# Substitutions in a nanobody directed at the CTO1 family protein C17G9.12c

The starting design was a 120-residue nanobody (VHH), modelled against a largely helical surface of the CTO1 family protein C17G9.12c from Schizosaccharomyces pombe.

Target sequence: MLYIVDFDETITTYDTIHLLAEAVNKPEEWSVISDKYWQEYLAWREALPHSTTLTSYLPLLGGSRYLEEASIKRIEKSQYFSGLSEGALDNIVQLITLRAGFVEFINALVPDLRVSKTIFHVLSVNWSARVIEQTLLHHTDLTADLLCVHANDFDFDTSTNTTNGRILARNASSLLMNSTDKVREFRRIVQTDAVSSPLNVVYIGDSPTDFGCLQISPISILMRSNQKYYDILSRFEDVQLVDISEFPVQKAVPGKKIIYTCSDWCAIQKAFLA

Starting nanobody: QWQLVESGGGLVQAGGSLRLSCTASGFTFSQYAMAWYRQTAGNEREWVAFIGTSGWTTYAKSVKGRFTISRDNAKNTVYLQMNSLKPEDTAVYYCATKRYFGPGKHYQYWGQGTPVTVSS

In silico complex, binder last:
Amino acid sequence: MLYIVDFDETITTYDTIHLLAEAVNKPEEWSVISDKYWQEYLAWREALPHSTTLTSYLPLLGGSRYLEEASIKRIEKSQYFSGLSEGALDNIVQLITLRAGFVEFINALVPDLRVSKTIFHVLSVNWSARVIEQTLLHHTDLTADLLCVHANDFDFDTSTNTTNGRILARNASSLLMNSTDKVREFRRIVQTDAVSSPLNVVYIGDSPTDFGCLQISPISILMRSNQKYYDILSRFEDVQLVDISEFPVQKAVPGKKIIYTCSDWCAIQKAFLA
Amino acid sequence: QWQLVESGGGLVQAGGSLRLSCTASGFTFSQYAMAWYRQTAGNEREWVAFIGTSGWTTYAKSVKGRFTISRDNAKNTVYLQMNSLKPEDTAVYYCATKRYFGPGKHYQYWGQGTPVTVSS
């Protein structure tokens, strides 16, 4: 089984990117960045047509890339994330809690990970691959050799051992900012690992940045982090939402993608590792 | 603990006015953008108005020119002045914080809502 898994609100209980911004503690500068982002986002969102299918919705989501990239460029130009030490980033790890059942699930996988019977990847739009890695190494039996994180990361100034204000791709061909970027890297992960059967690939995510991967993965799981995202998917004519307790459904309805749903990792473990 | 509490809703005749208030606690209010949404039974929440930390505002097309969003950072309060009310403005009105969390996540804390009824 090849697992490709989102981090924020899928593995974690809450979003963690806001902790990165708060650790800098420059709220007036952050407010300027945030206001400009919201001006661009609301203008873009207002112009979006309604969509009745996930297939037609995904290209519309892809149209946000320019405003997400513009926001990262403003963050870099302002030097907002300059001067963070490794210790400051590691202190954020202590504020992060994991969703129920994840530690038990991943620790149960570790024996199979060591013999390459299963593979585990994190695929995230987060800005700190370091925080993702340290969180997983701190809370689980994972070792660095068993974990691959595809995310953005802070670049470091080697002369100061602090962040230099840039946000770079880590284990990805370019920055990960939206659903289209995640699909690009999902396809690279599947192709690189040379999985003998695409039907053995599981994608797990919670939000619109995951919707592209949820459409294309052989096995797709929505972690119910927010009723809003469930409701969006439930209205699409080409999607069938099914509780993970019913896994595996023997026949898909023609023209509909099955996306399994759950609220915690205990349900995933019962379905896959029982 | 973050909280948002709406007030000022009620029954008003078409063409009338109401002023909604939303008081925030548990966070530094002046550092967050604020928005108003509304919801009718069986429908998704609809965005109504937005106010940034700099005082920048924007409105949904359906309310532009009739509604005004404002904020008083000293009182941790955001307001929605609703003028020239129409029966289609009948909804539960919610205030929300808007947090920029980077790509793809637009996290929002919601109030409990205040009902507004506009009679014809």

Residues were numbered sequentially along each chain, not by an antibody scheme. The binder's CDR2 lay along the target helix bearing Asp35, Trp38, Gln39 and Leu42. CDR3 reached across the target's Trp30, Tyr37 and Trp127 to acidic loops containing Asp8, Glu9, Asp15 and Asp206, while CDR1 touched target Pro27. All structures and effects on binding were computational predictions, not measurements. Each step compared one substitution with the reference, the best design up to that point.

Step 1. K98Q replaced a CDR3 lysine that rested against target Trp38. Relative to the starting design, it was predicted to be highly beneficial for binding, and the variant became the reference. Gln98 kept the Trp38 contact, while binder Arg99 traded a salt bridge with target Glu22 for hydrogen bonds to target Ser31 and Trp38. A neutral amide was probably less costly than a charge to bury at this site.

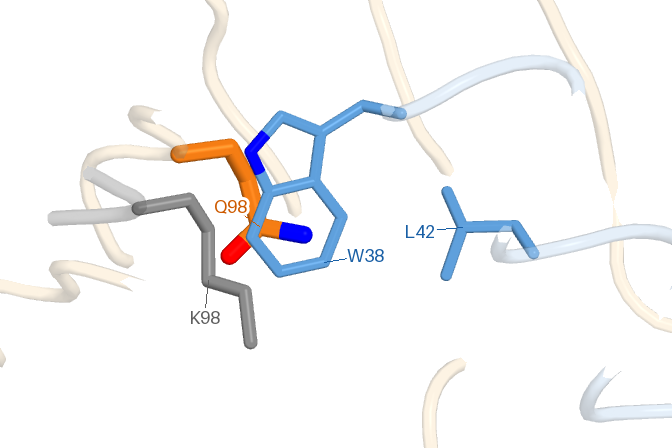
K98Q beside target Trp38 and Leu42, with the old side chain gray, the new one orange and target residues blue. The close-ups each come from a single predicted structure, whose polar contacts are dashed; some don't hold up in repeat predictions, and the text doesn't count them.

Step 2. G104S added a side chain to a CDR3 glycine that only grazed target Glu68. The modelled complex seemed more loosely bound, and glycine was retained. Ser104 formed hydrogen bonds to target Glu68 and the backbone of target Met177, but binder Arg99 lost its recently acquired ones. The loop may have needed glycine's small size or backbone freedom more than extra polar contacts.

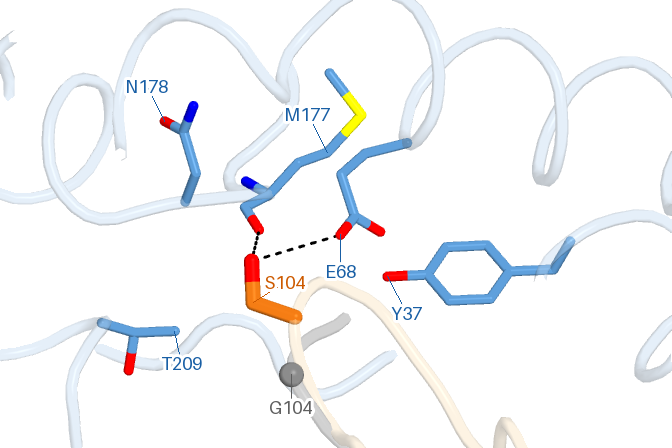
G104S with target Tyr37, Glu68 and Met177.

Step 3. Y107L removed a CDR3 tyrosine that lay against target Asp15 and His18 and hydrogen-bonded to the former. The substitution pushed predicted binding sharply downward and was discarded. Leu107 contacted only His18, and binder Lys105 also lost its salt bridge to Asp15. Lacking both ring and hydroxyl, leucine was presumably a poor partner for this polar patch.

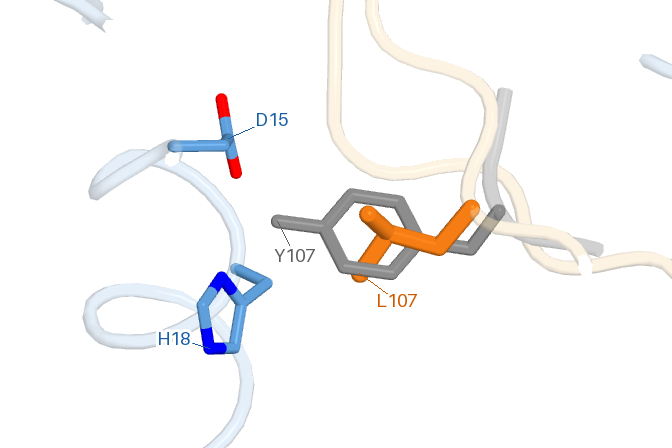
Y107L with target Asp15 and His18.

Step 4. F101N exchanged a CDR3 phenylalanine, nestled among target His18, Ala21 and Trp30, for a small amide. It was computed to be detrimental to binding, and the reference stood. Asn101 instead touched and hydrogen-bonded to target Asp15, which apparently did not repay the lost aromatic packing.

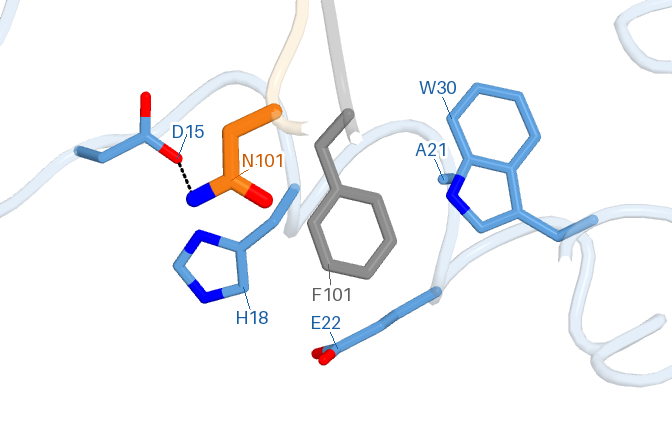
F101N among target Asp15, His18, Ala21 and Trp30.

Step 5. K105S shortened a CDR3 lysine that, in the reference, contacted target Ile17 and formed a salt bridge with target Asp15. The predicted complex seemed about as tightly bound, so lysine stayed. Ser105 still touched Ile17 and hydrogen-bonded to Asp15, suggesting that a neutral donor could stand in for the charge.

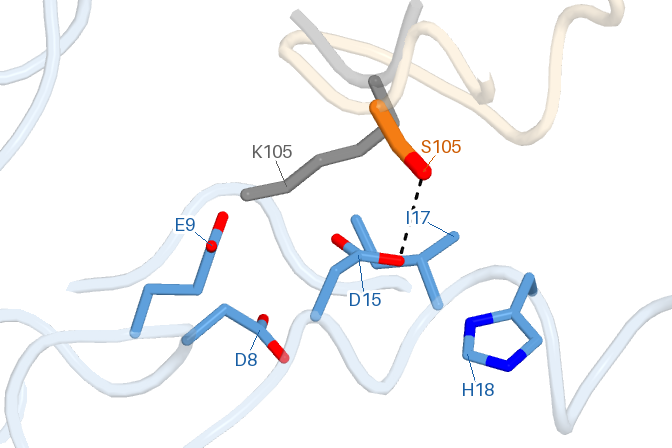
K105S near target Asp8, Glu9, Asp15 and Ile17.

Step 6. F101W enlarged the CDR3 ring that sat against target His18, Ala21 and Trp30. This moved predicted binding upward, and the substitution was carried forward. Trp101 preserved those contacts and also reached target Glu22. Taken with the asparagine result, this suggested that the site rewarded a broad aromatic surface.

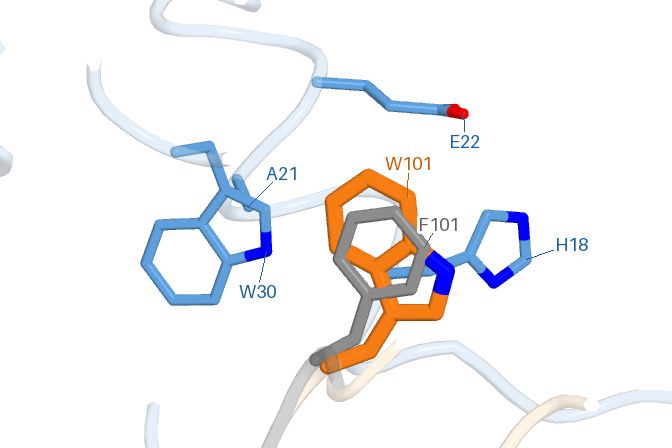
F101W among target His18, Ala21, Glu22 and Trp30.

Step 7. R99L replaced the CDR3 arginine that hydrogen-bonded to target Ser31 and, through its backbone, to target Trp38. It was predicted to be strongly detrimental relative to the reference and was not kept. Leu99 made neither bond and scarcely reached Trp38, while binder Trp47 and Lys61 lost contacts with target Glu46. A branched hydrophobic side chain may have fitted poorly here and shifted the nanobody's seating.

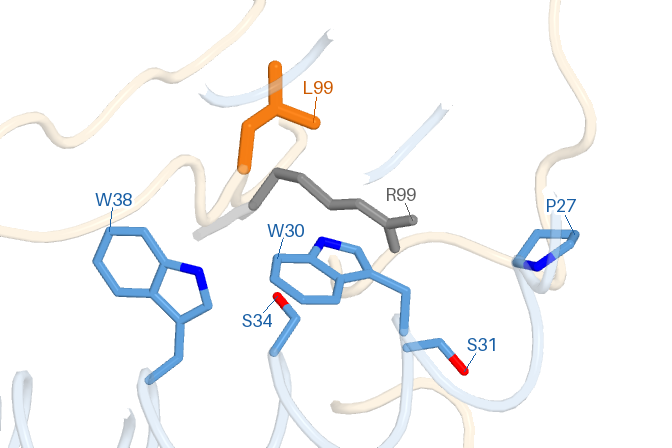
R99L with target Ser31, Ser34 and Trp38.

Step 8. Q31H altered a CDR1 glutamine that leaned on target Pro27 and made a backbone hydrogen bond to target Ser31. In the model, the complex seemed about as tightly bound as the reference, which was retained. His31 kept both contacts and added a hydrogen bond to target Glu28. Losses elsewhere, including the hold of binder Tyr107 on target Asp15, may have offset that gain.

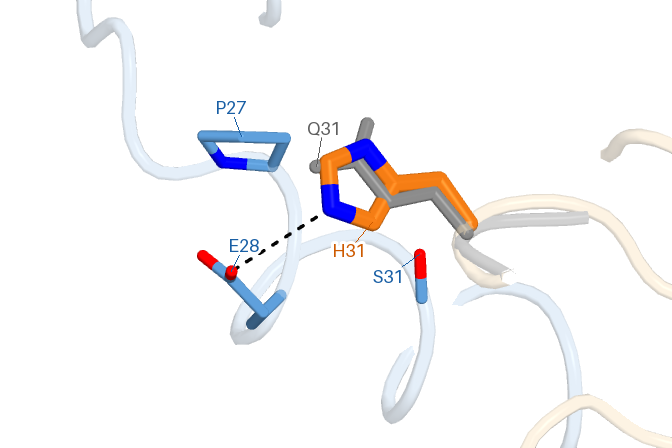
Q31H with target Pro27, Glu28 and Ser31.

Step 9. Q31D put an acid in place of the same glutamine, next to target Pro27 and Ser31. Computed binding fell, and the substitution was set aside. Binder Asp31 retained the backbone hydrogen bond but no longer touched Pro27. A negative charge in the vicinity of target Glu28 was a plausible cause.

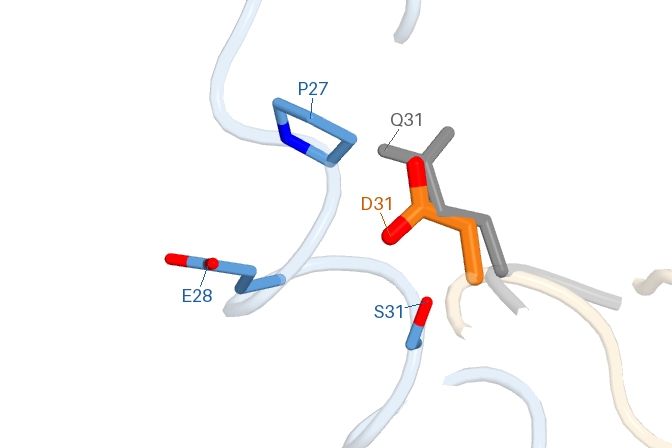
Q31D with target Pro27, Glu28 and Ser31.

Step 10. Q31N shortened the glutamine that contacted target Pro27 and Ser31 while preserving its amide. It was expected to be neutral for binding, and the reference was unchanged. Like aspartate, Asn31 kept the backbone bond and lost Pro27. That packing therefore appeared dispensable, pointing to charge as aspartate's liability.

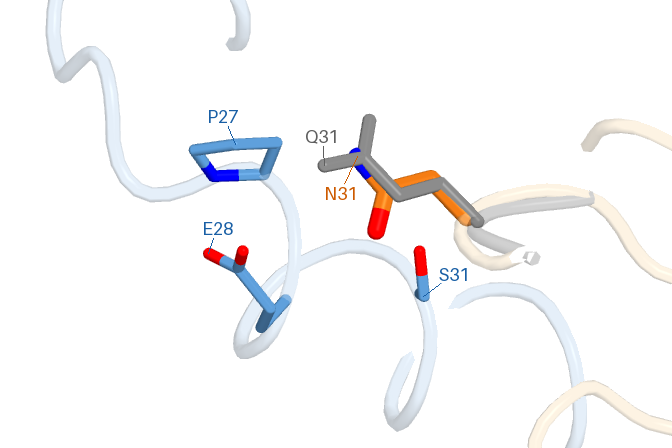
Q31N with target Pro27, Glu28 and Ser31.

Step 11. W56D swapped a CDR2 tryptophan lying on target Gln39 for a small acidic residue. The modelled complex seemed slightly more tightly bound, and this variant became the reference. Asp56 only brushed Gln39, but binder Phe50 gained packing against target Asp35 and Gln39. Removing the bulky indole may have let Phe50 settle closer to the helix.

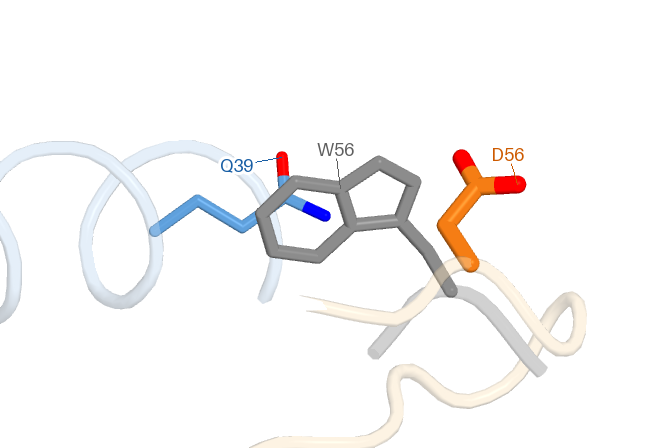
W56D beside target Gln39.

Step 12. R99G removed the side chain of the CDR3 arginine that hydrogen-bonded to target Ser31 and Trp38. Predicted binding moved essentially nowhere, and arginine remained. Gly99 preserved the backbone bond to Trp38, and binder Thr53 picked up a hydrogen bond to Ser31. The arginine side chain thus seemed expendable, implying that the earlier penalty arose from accommodating leucine.

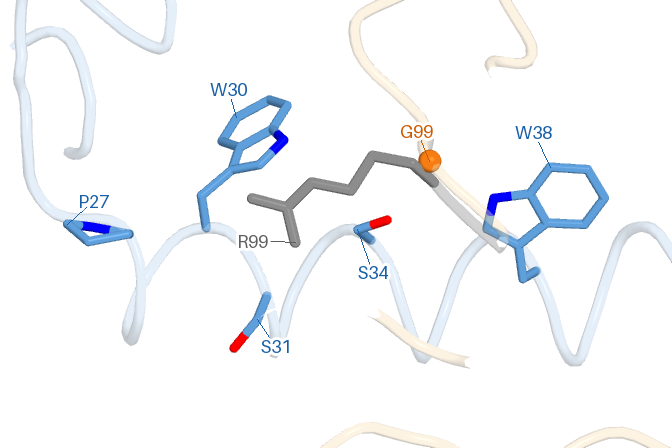
R99G with target Ser31, Ser34 and Trp38.

Step 13. P103D replaced a CDR3 proline seated against target Val125, Trp127 and Met177. It was predicted to be detrimental to binding and was dropped. Asp103 left that hydrophobic cluster, touched target Ile17 and lay close to target Asp8, Glu9 and Asp15. Charge repulsion and the loss of nonpolar packing probably both contributed.

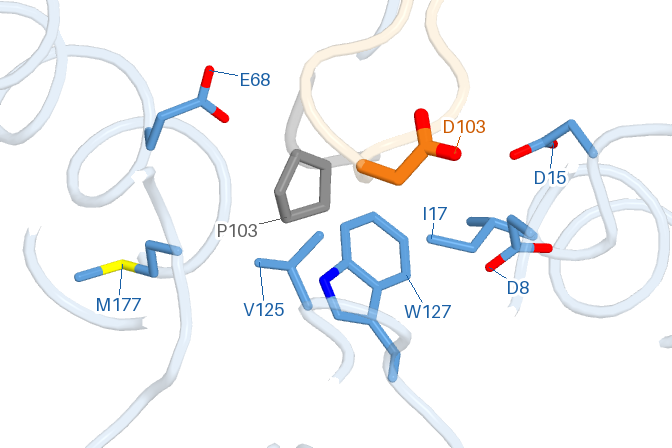
P103D with target Asp8, Asp15, Ile17, Val125, Trp127 and Met177.

Step 14. Q108F introduced a phenyl ring at a CDR3 glutamine that touched target Trp38. The computed complex seemed more tightly bound, and the substitution was adopted. Phe108 also lay against Trp38, now joined by binder Ala33 and Ala35, while binder Asp56 gained a hydrogen bond to target Gln39. A fuller nonpolar enclosure of the indole was the likely benefit.

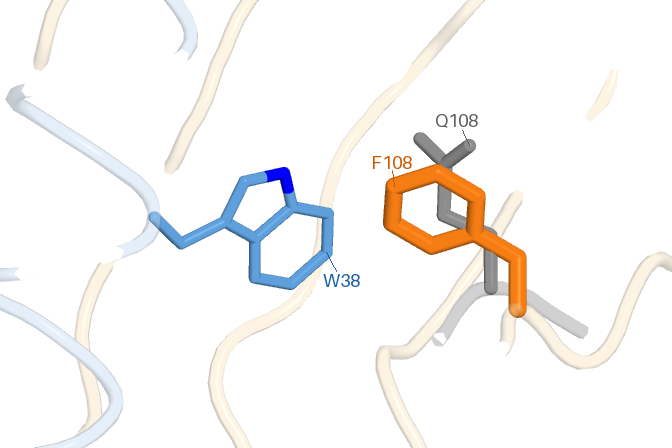
Q108F beside target Trp38.

The best design overall was W56D+K98Q+F101W+Q108F. It was predicted to bind far better than the starting nanobody, and its interface was modelled with confidence.

Final nanobody: QWQLVESGGGLVQAGGSLRLSCTASGFTFSQYAMAWYRQTAGNEREWVAFIGTSGDTTYAKSVKGRFTISRDNAKNTVYLQMNSLKPEDTAVYYCATQRYWGPGKHYFYWGQGTPVTVSS

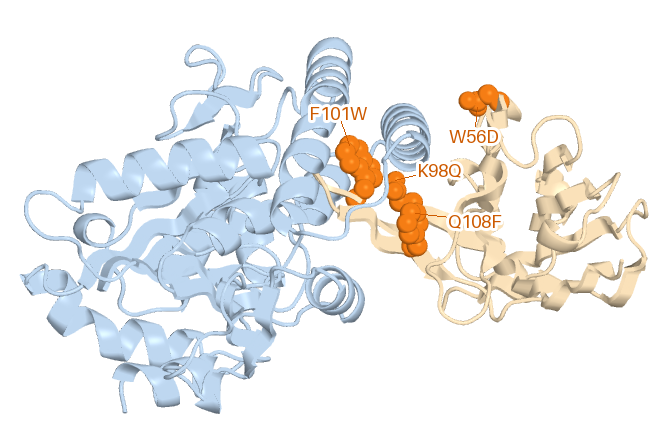
The whole final complex, with the target pale blue, the binder pale orange and the side chains that differ from the start as orange spheres.

The predictions favored a binder that surrounded target Trp38 with uncharged side chains: glutamine at 98 and phenylalanine at 108, alongside Ala33, Ala35 and Phe50. They also favored a large aromatic residue at binder position 101, although its exact seat was uncertain. In the final model, Trp101 lay among target Trp30, Ile33, Ser34, Tyr37 and Trp127, where binder Tyr100 had started, and Tyr100 rested on target His18. Elsewhere in CDR3, the preferred residues were proline at 103 against the hydrophobic cluster, glycine at 104, and tyrosine at 107 facing the acidic loops.

Other binder positions were more permissive: 31 accepted glutamine, histidine or asparagine, 99 arginine or glycine, and 105 lysine or serine, while 56 slightly preferred aspartate to tryptophan. The predictions argued against lysine at 98, leucine at 99 or 107, and aspartate at 31 or 103, near the target's own acids. They also disfavored hydrogen bonds gained at the expense of the ring at 101 or the glycine at 104.